Side chains that suit one face of UPF0102 protein KGQ79_01035

The most distinctive residue of this site is a glutamate near the end of a helix: an acidic spot beside small and greasy neighbours. The target is UPF0102 protein KGQ79_01035, from Pseudomonadota, and the binder is an 80-residue minibinder. Everything below, structures and outcomes alike, comes from computation; nothing here has been measured in a lab.

Target sequence: MANSAYPHIAPRGNPIAPARAGKAKRRQAETLGRRAEDEVAALLRGKGYRILAVRLKTGGGEIDIVAADRQCLVFVEVKARPSFSEAAYAVSARQQARLIQSASIALAQNESWARPDIRFDVALVTAGGIQFIENAICIN

Starting binder: MSLREKAEELKRRIAEILEEAGADYRIVIKEVGGSLFVDTRMEFRSRRTGERKPGAAIYRITPESSLDSALDFVRLIVNQ

Predicted starting complex, target first:
Amino acid sequence: MANSAYPHIAPRGNPIAPARAGKAKRRQAETLGRRAEDEVAALLRGKGYRILAVRLKTGGGEIDIVAADRQCLVFVEVKARPSFSEAAYAVSARQQARLIQSASIALAQNESWARPDIRFDVALVTAGGIQFIENAICIN
Amino acid sequence: MSLREKAEELKRRIAEILEEAGADYRIVIKEVGGSLFVDTRMEFRSRRTGERKPGAAIYRITPESSLDSALDFVRLIVNQ
Repeated sequence: MANSAYPHIAPRGNPIAPARAGKAKRRQAETLGRRAEDEVAALLRGKGYRILAVRLKTGGGEIDIVAADRQCLVFVEVKARPSFSEAAYAVSARQQARLIQSASIALAQNESWARPDIRFDVALVTAGGIQFIENAICIN
Repeated sequence: MSLREKAEELKRRIAEILEEAGADYRIVIKEVGGSLFVDTRMEFRSRRTGERKPGAAIYRITPESSLDSALDFVRLIVNQ
């Protein structure tokens, strides 16, 4: 890349790929692990949650983060978007059904995760930060 | 209300939801390591796809439990 005439032909000009991120981007990813999900996990740990799983595959779908404190088991959908908007928070009916089914399977496979309460949250991650929406999927 | 009474109440209310939904189900109150749990297993027909699906909801009962989120999760499962 050294060509001042933008755009130029780069083998992998997409800046989204972690392997194409510079050292500064790699340091960000290292701080949070795998990008948005690890950044959200760190936020959750700061809120007092234990992280039980990240990118859990259940056979019924994937759960981005499973977290818990003494009272609540929380399933978190992580959305990485260019900016904050209500459309960026939206979880379609199909996505909600997938997450609910995946959560049900996850509990069946991990009975020790059971808590008095269950919650489904969305974490929206942008360059400007993380916006955490509790109970975004159900129960309102 | 005692923990046992709270677990029995949750079981009754879950059963009501599942019966209204036409689900096949089994609900067991069990004690593990000094904690009381309500373990629900079900099969239900998805409203969205018509497909028959398994489901599970497992809750630990405490003196502070309100039961509301447990009931809401069961409703979410059967309304898939």

That glutamate is the target's Glu111. In the starting model, the binder's Lys30 and Arg41 both form salt bridges with it, while the binder's Asp39 sits close by with the same negative charge. Next to it, the binder's third strand (Pro54 to Arg60) runs along the target, with backbone hydrogen bonds to Gln101, Ser104 and Arg115. The binder's second helix supplies Ser69, Asp72, Phe73, Leu76 and Ile77, which face the target's Ile100, Ser104, Asp117, Ile118, Phe120 and Ile139. Gln80 closes the chain beside the target's Ile100 and Gln101.

Each trial changes one or two binder residues in the best design so far, called the template here. A swap is carried forward only if the result is predicted to beat the template.

1. Trial 1 is Gln80Lys, at the last residue of the binder. The variant is predicted to bind far worse, so the template stays as it was. In the template, Gln80 rests against the target's Ile100 and Gln101 and hydrogen-bonds to Gln101. The model finds no reliable placement for the lysine variant, so its new contacts can't be read. A likely reason is that a full positive charge suits this partly greasy spot less well than a neutral amide.

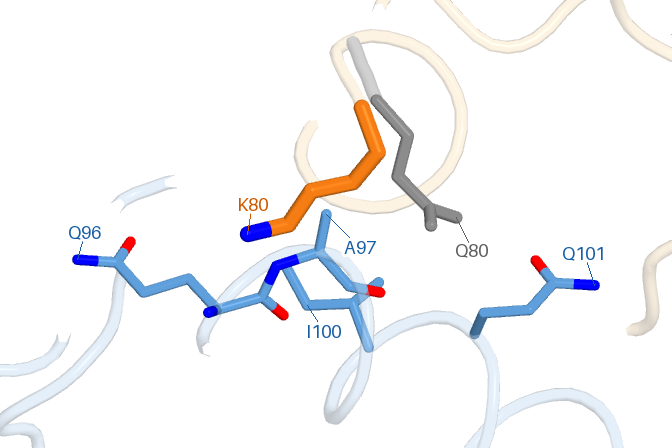
Close-up of Gln80Lys laid onto the earlier design's pose, with the old side chain in gray, the new one in orange and the target's Gln96, Ala97, Ile100 and Gln101 in blue. Dashes in these pictures mark polar contacts in a single prediction; a bond that most other predictions lack is treated as absent in the text.

2. Trial 2 joins Thr62Ile, in a loop, with Phe73Gly, on the second helix. The pair brings a large predicted loss and is dropped. Thr62 touches the target's Pro116, while Phe73 has a much broader role, lying against the target's Ala103, Ser104, Ile118 and Phe120. No trustworthy arrangement comes out for the double variant. Glycine has no side chain to fill the space of an aromatic ring, which probably hurts, but the trial can't separate that from the change at position 62.

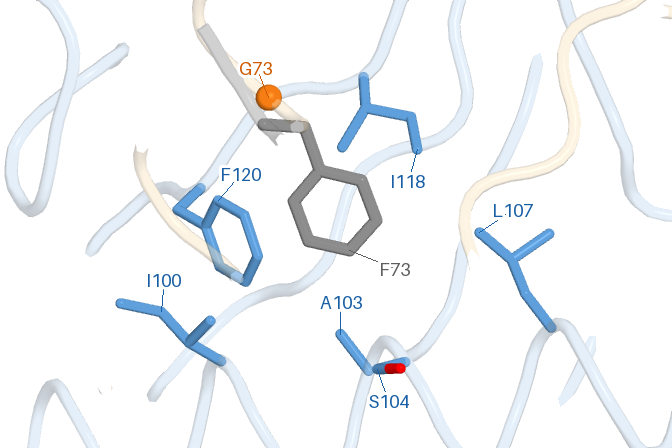
Close-up of Phe73Gly laid onto the earlier design's pose, with the target's Ile100, Ala103, Ser104, Leu107, Ile118 and Phe120.

3. Trial 3 is Arg60Gln, on the binder's third strand. Predicted affinity falls sharply, and the template keeps its arginine. Arg60 does several things here: its side chain hydrogen-bonds to the backbone of the target's Arg70, its backbone pairs with that of the target's Arg115, and it also lies against Arg115. The glutamine variant has no dependable modelled position to compare. Glutamine is polar too, but shorter, so it may not cover Arg115 as well.

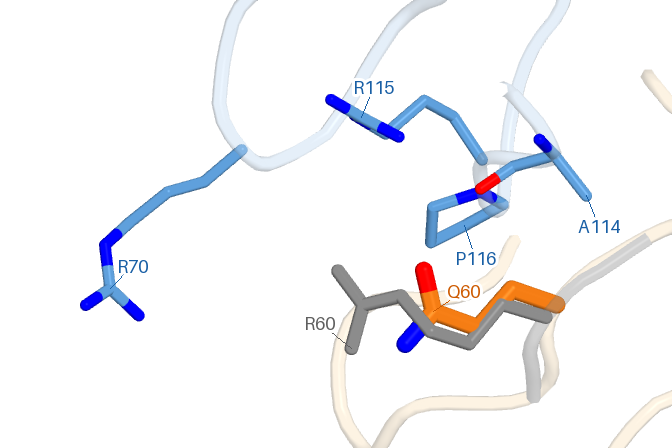
Close-up of Arg60Gln laid onto the earlier design's pose, with the target's Arg70, Ala114, Arg115 and Pro116.

4. Trial 4 combines Tyr59Asn, on the third strand, with Gln80Asp, at the chain's end. Together they are predicted to bind far worse, and neither is kept. Tyr59 leans on the target's Ile118, and Gln80 has the contacts with Ile100 and Gln101 described in the first trial. The model doesn't settle on where the double variant sits. Asparagine gives up greasy surface next to an isoleucine, and aspartate puts a charge where a neutral side chain was. Either could contribute, and the shares are unknown.

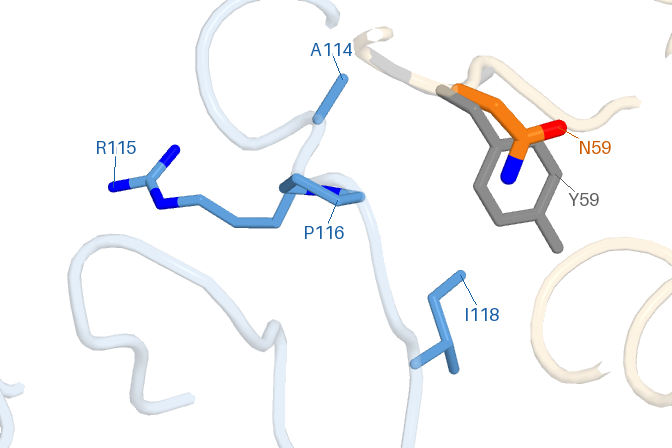
Close-up of Tyr59Asn laid onto the earlier design's pose, with the target's Ala114, Arg115, Pro116 and Ile118.

5. Trial 5 pairs Ala56Asn, in the middle of the third strand, with Ser66Thr, in a loop. The result is a large predicted loss, and the template is unchanged. Ala56 hydrogen-bonds to the target's Ser104 through its backbone, and its small side chain sits against the target's Ala108. Ser66 has no steady contact with the target at all. The new interface can't be read with any confidence. The bulkier, polar asparagine facing an alanine is the more obvious suspect, though the two swaps were not tested apart.

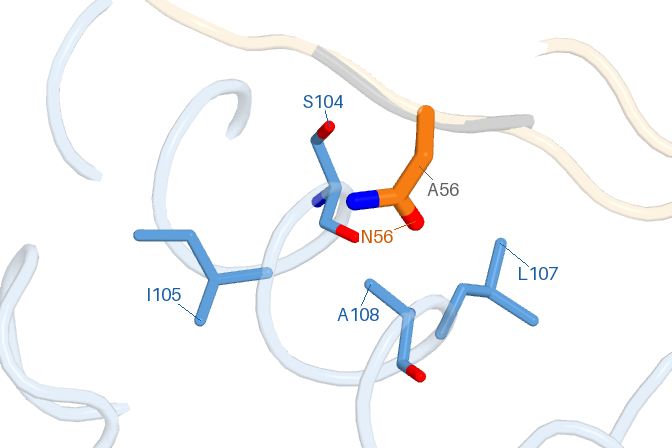
Close-up of Ala56Asn laid onto the earlier design's pose, with the target's Ser104, Ile105, Leu107 and Ala108.

6. Trial 6 brings in Pro54Leu, at the start of the third strand's contacts, and Ser69Tyr, on the second helix. This variant, too, is predicted to bind much worse than the template, which stands. Pro54 offers a backbone hydrogen bond to the target's Gln101. Ser69 touches the target's Asp117, and its side chain hydrogen-bonds to the backbone of Ile118. How the variant would sit remains unclear in the model. Tyrosine is far larger than serine and may not fit in the same space, but leucine 54 could share the blame.

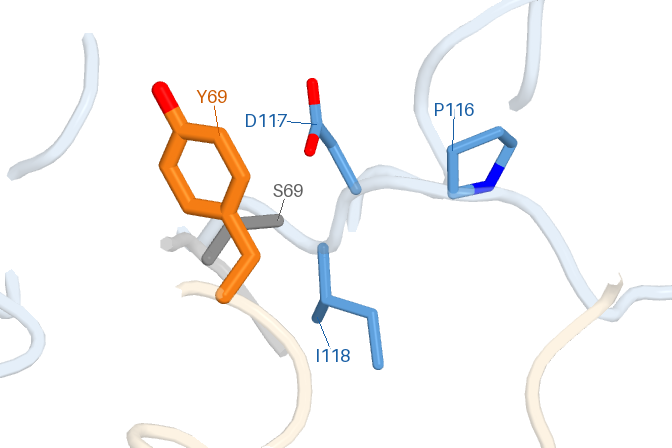
Close-up of Ser69Tyr with the target's Pro116, Asp117 and Ile118.

7. Trial 7 makes Arg41Met and Phe44Leu, both on the binder's second strand. Predicted affinity drops by a wide margin, and both swaps are left behind. Arg41 forms a salt bridge with the target's Glu111, whereas Phe44 only grazes the target's Gln101. No credible set of new contacts is available. Methionine carries no charge, so it can't answer the glutamate, and that probably matters, although leucine 44 was changed at the same time.

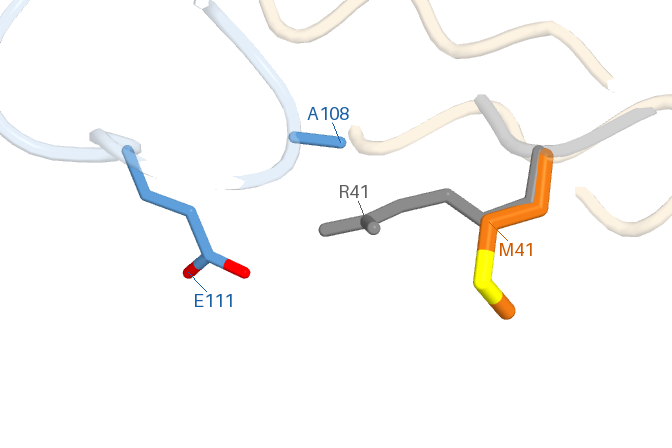
Close-up of Arg41Met laid onto the earlier design's pose, with the target's Ala108 and Glu111.

8. Trial 8 tries Arg41Phe together with Arg48Asn, the latter in a loop. The pair is predicted to bind far worse, and the template stays. This time the model does give a usable picture: phenylalanine 41 has only a slight contact with the target's Glu111, where the arginine had a salt bridge. Arg48 had just a faint contact with the target's Ala97, and asparagine has no steady one. An uncharged aromatic ring is a poor partner for a carboxylate, so the lost salt bridge is the likelier cause, though not an isolated one.

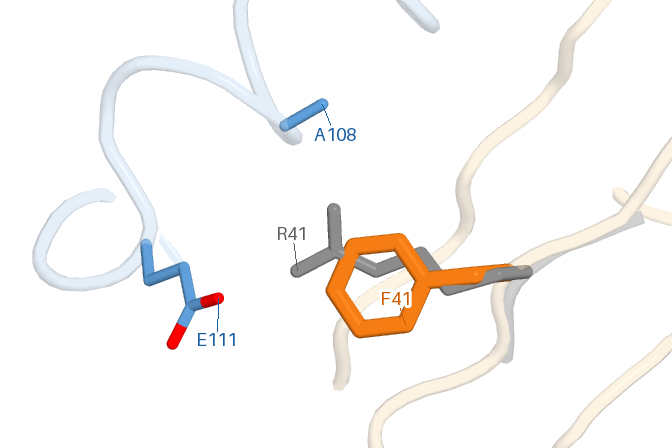
Close-up of Arg41Phe with the target's Ala108 and Glu111.

9. Trial 9 joins Gly33Asp, in a loop, with Asp72Lys, on the second helix. The pair is predicted to bind better and becomes the new template. The contacts don't explain why. Residue 33 has no steady contact with the target before or after. Asp72 lay against the target's Ile139, and the lysine touches it only lightly. Elsewhere, the hydrogen bond from Gln80 to the target's Gln101 disappears from the model. So the predicted gain arrives without an added contact, and it belongs to the pair, not to either swap alone.

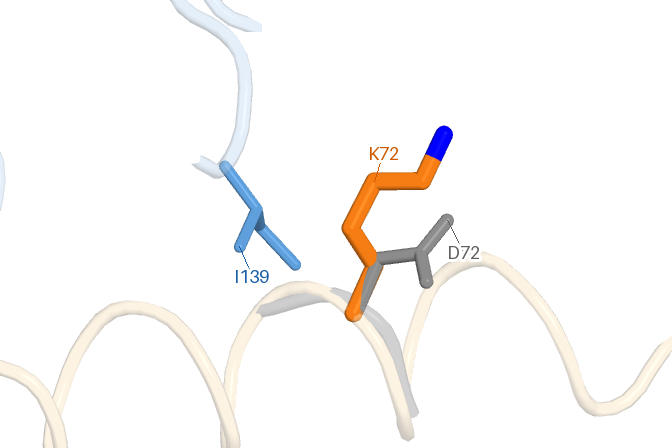
Close-up of Asp72Lys with the target's Ile139.

10. Trial 10 is Ser69Ile, a single swap on the second helix of the new template. It gives a large predicted loss and isn't carried forward. Serine touched the target's Asp117 and hydrogen-bonded to the backbone of Ile118. Isoleucine only brushes Asp117, Ile118, Ile139 and Asn140. The binder's Phe73 shifts as well, gaining the target's Ile100 and losing Ser104. A greasy side chain can't make serine's hydrogen bond, which is a reasonable explanation, and here no second swap confuses the picture.

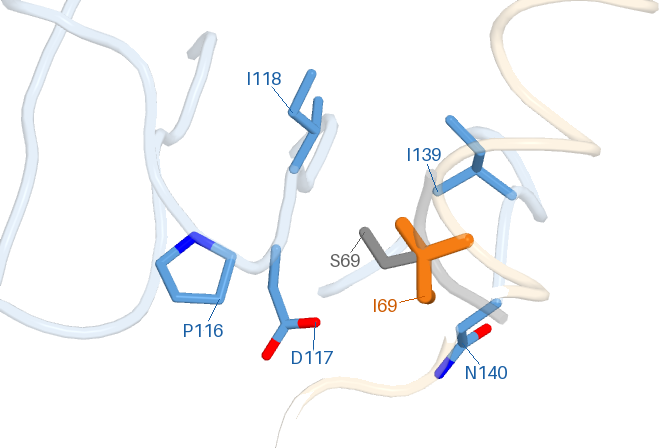
Close-up of Ser69Ile with the target's Pro116, Asp117, Ile118, Ile139 and Asn140.

11. Trial 11 combines Ala56Gly, on the third strand, with Phe73Met, on the second helix. The variant is predicted to bind far worse, so alanine and phenylalanine both remain. In this template Phe73 lies against the target's Ala103, Ser104, Leu107, Ile118 and Phe120, and Ala56 still has its backbone hydrogen bond to Ser104 and its contact with Ala108. The model gives no firm placement afterwards. Methionine is greasy but not aromatic, and glycine lacks alanine's small side chain; either loss may count, and the trial can't divide them.

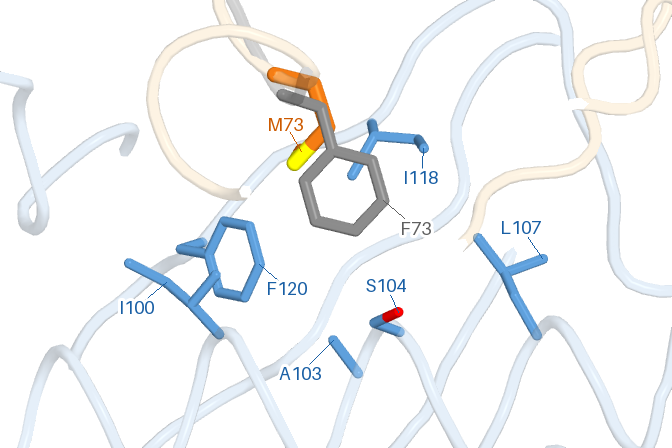
Close-up of Phe73Met laid onto the earlier design's pose, with the target's Ile100, Ala103, Ser104, Leu107, Ile118 and Phe120.

12. Trial 12 is Arg60Glu, which reverses the charge on the third strand. Predicted affinity falls heavily, and the arginine stays. In the current template, Arg60 pairs backbone to backbone with the target's Arg115 and lies against it; the earlier bond to Arg70 is no longer listed. Glutamate might look attractive beside a target arginine, yet the model can't place the variant reliably. Like glutamine, glutamate is shorter than arginine, so reduced cover over Arg115 is a possible reason.

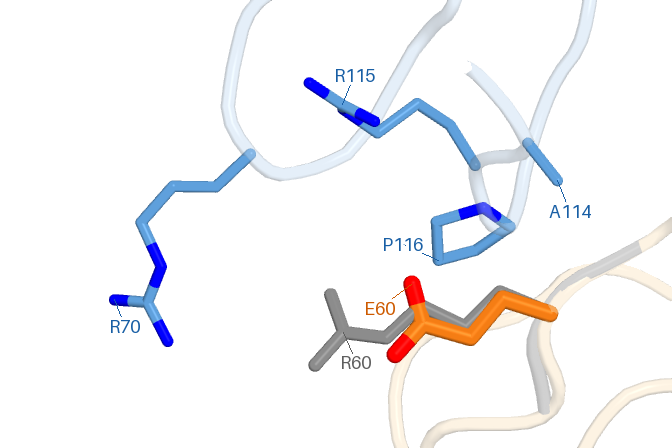
Close-up of Arg60Glu laid onto the earlier design's pose, with the target's Arg70, Ala114, Arg115 and Pro116.

13. Trial 13 returns to Arg60Gln, now in the updated template. Again the swap is predicted to bind far worse, and again it is dropped. The arginine being replaced has the same backbone pairing and contact with the target's Arg115 as in the previous trial, and the glutamine variant has no placement worth interpreting. The shorter side chain remains the simplest guess. What this trial adds is that the changes at positions 33 and 72 don't make glutamine acceptable here.

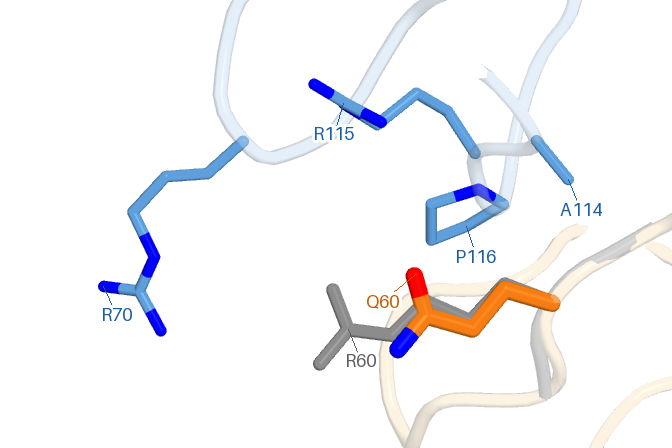
Close-up of Arg60Gln laid onto the earlier design's pose, with the target's Arg70, Ala114, Arg115 and Pro116.

14. Trial 14 is Tyr59Ile, on the third strand. It is predicted to bind better and is carried forward as the new template. Tyrosine was lying against the target's Pro116; isoleucine lies against both Pro116 and Ile118. Nearby, the binder's Pro54 and Gln80 each regain a hydrogen bond to the target's Gln101, and Ile58 reaches Leu107. A compact, fully greasy side chain is a sensible match for a proline and an isoleucine, which may be why the swap helps.

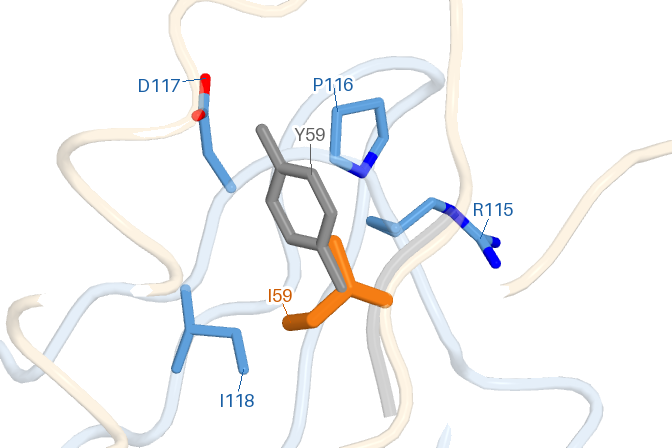
Close-up of Tyr59Ile with the target's Arg115, Pro116, Asp117 and Ile118.

15. Trial 15 puts Arg41Lys, on the second strand, together with Arg60Glu, on the third. The outcome is a large predicted loss, and the template keeps both arginines. Arg41 holds its salt bridge with the target's Glu111, and Arg60 its contacts with Arg115. No dependable interface is modelled for the variant. Lysine keeps the positive charge at position 41, so it isn't the obvious culprit; Arg60Glu alone already failed badly in an earlier template. Whether lysine 41 would be tolerated on its own stays open.

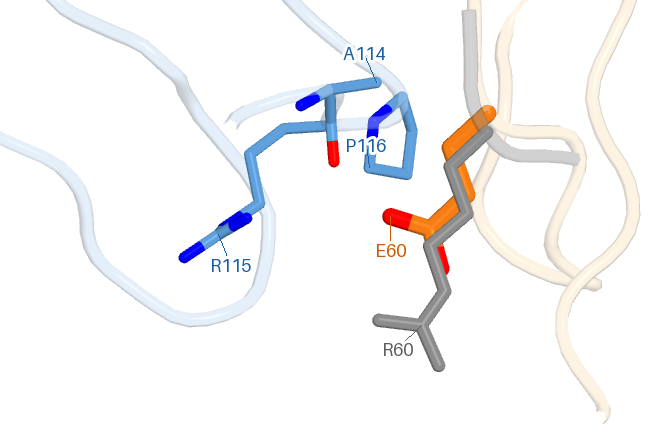
Close-up of Arg60Glu laid onto the earlier design's pose, with the target's Ala114, Arg115 and Pro116.

16. Trial 16 is Ile59Leu, a change of shape between two greasy side chains of equal size. It is predicted to bind worse, a plain loss and not a collapse, so isoleucine stays. Isoleucine lies against the target's Pro116 and Ile118, whereas leucine keeps only Ile118. The binder's Phe73 gains a contact with the target's Leu107, but that doesn't make up the difference. Since polarity barely changes, the lost contact with Pro116 is the likeliest reason.

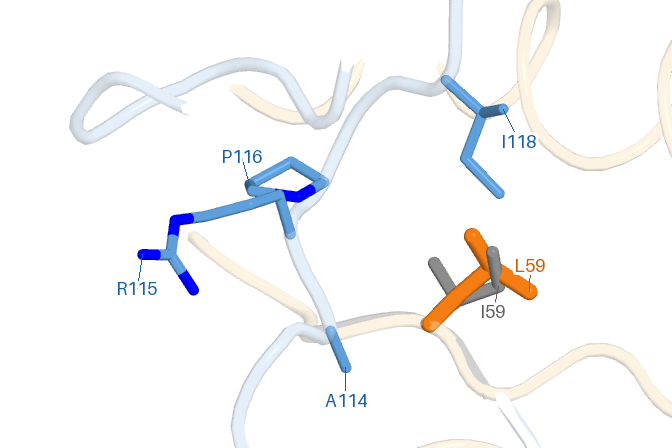
Close-up of Ile59Leu with the target's Ala114, Arg115, Pro116 and Ile118.

17. Trial 17 is Arg48Glu, a charge reversal in a loop. Predicted affinity is about the same, and the template is not replaced. Arg48 has only faint contacts with the target's Arg94 and Ala97, and glutamate has no steady one. The hydrogen bonds from the binder's Pro54 and Gln80 to the target's Gln101 also vanish from the model, yet the prediction hardly moves. The simplest reading is that a side chain so loosely engaged has little to lose.

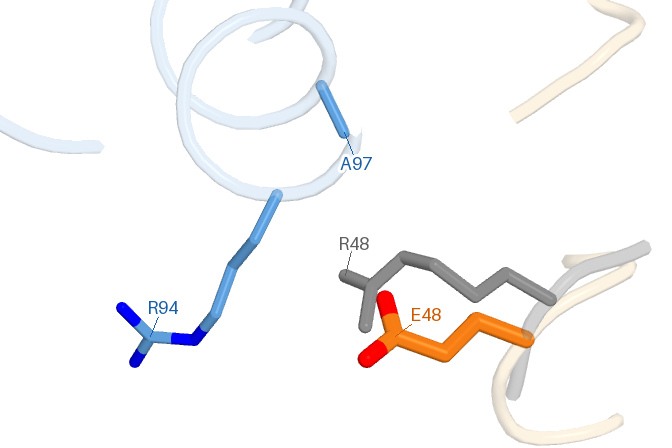
Close-up of Arg48Glu with the target's Arg94 and Ala97.

18. Trial 18 joins Arg47Lys, in a loop, with Ser69Asp, on the second helix. The pair is predicted to bind far worse, and the template holds. Residue 47 has no steady contact with the target in either form. At position 69, aspartate still lies against the target's Asp117 but now brings a like charge close to it, and serine's hydrogen bond to the backbone of Ile118 is gone. Gln80 loses its bond to Gln101 too. Repulsion between the two acids is a likely cause, though the swaps were not separated.

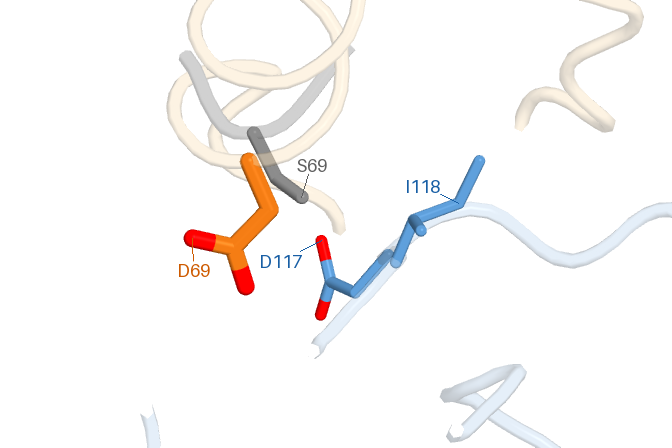
Close-up of Ser69Asp with the target's Asp117 and Ile118.

19. Trial 19 is Leu76Glu, on the second helix. It is predicted to bind worse, and leucine is retained. Leucine lies against the target's Ile100; glutamate touches both Ile100 and Ile139, so the number of neighbours isn't the problem. The binder's Ser69 even gains a hydrogen bond to the target's Asp117, while Gln80 loses its bond to Gln101. A charged side chain against two isoleucines is a poor chemical match, which probably outweighs the extra contact.

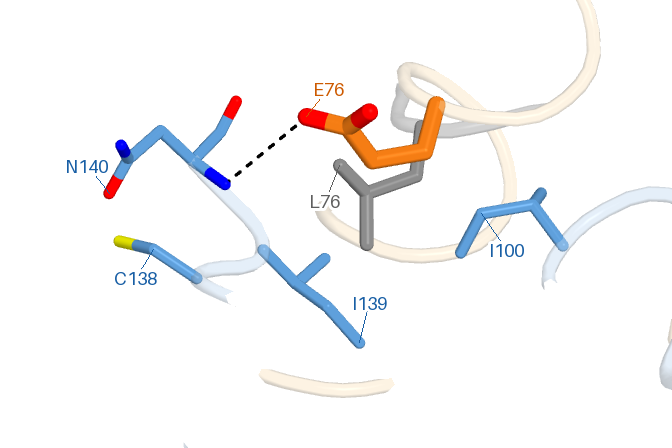
Close-up of Leu76Glu with the target's Ile100, Cys138, Ile139 and Asn140.

The overall best is therefore the design from trial 14, which carries Gly33Asp, Asp72Lys and Tyr59Ile. It is predicted to bind far better than the starting design, and its modelled interface is well defined.

Final binder: MSLREKAEELKRRIAEILEEAGADYRIVIKEVDGSLFVDTRMEFRSRRTGERKPGAAIIRITPESSLDSALKFVRLIVNQ

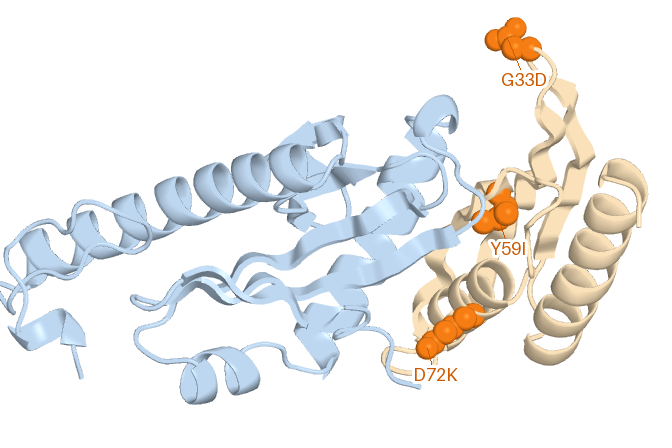
The whole final complex, with the target in pale blue, the binder in pale orange and the side chains that differ from the start as orange spheres.

What does this target want from a binder? The predictions favor a third strand that keeps its arginine at position 60, beside the target's Arg115. Glutamine fails there in two templates, and glutamate fails both alone and in a pair. One step earlier, position 59 favors a branched, greasy side chain that reaches both Pro116 and Ile118 on the target: isoleucine is predicted to beat both tyrosine and leucine. Position 56 seems to want something small, since asparagine and glycine both sit in failed variants, but each had a companion swap.

On the second helix, serine at position 69 looks valuable for its hydrogen bond to the backbone of the target's Ile118. Isoleucine fails there alone, and tyrosine and aspartate fail in pairs. Phe73 probably needs to stay large and aromatic against Ile118 and Phe120, though glycine and methionine were only tried alongside other swaps. Leu76 should stay greasy near Ile100. At the chain's end, neutral Gln80 is favored over lysine, and probably over aspartate.

The target's Glu111 calls for positive charge. Arg41 supplies it, and methionine and phenylalanine do poorly in its place, each in a pair; lysine has had no fair test. Lys30 makes a second salt bridge but was never changed.

The things to avoid are acids beside the target's Asp117, charge against its isoleucines, and shortened side chains over Arg115. Loosely engaged positions such as 48 leave more freedom. Finally, contacts don't tell the whole story: the paired change at 33 and 72 is predicted to help for reasons the modelled interface doesn't show.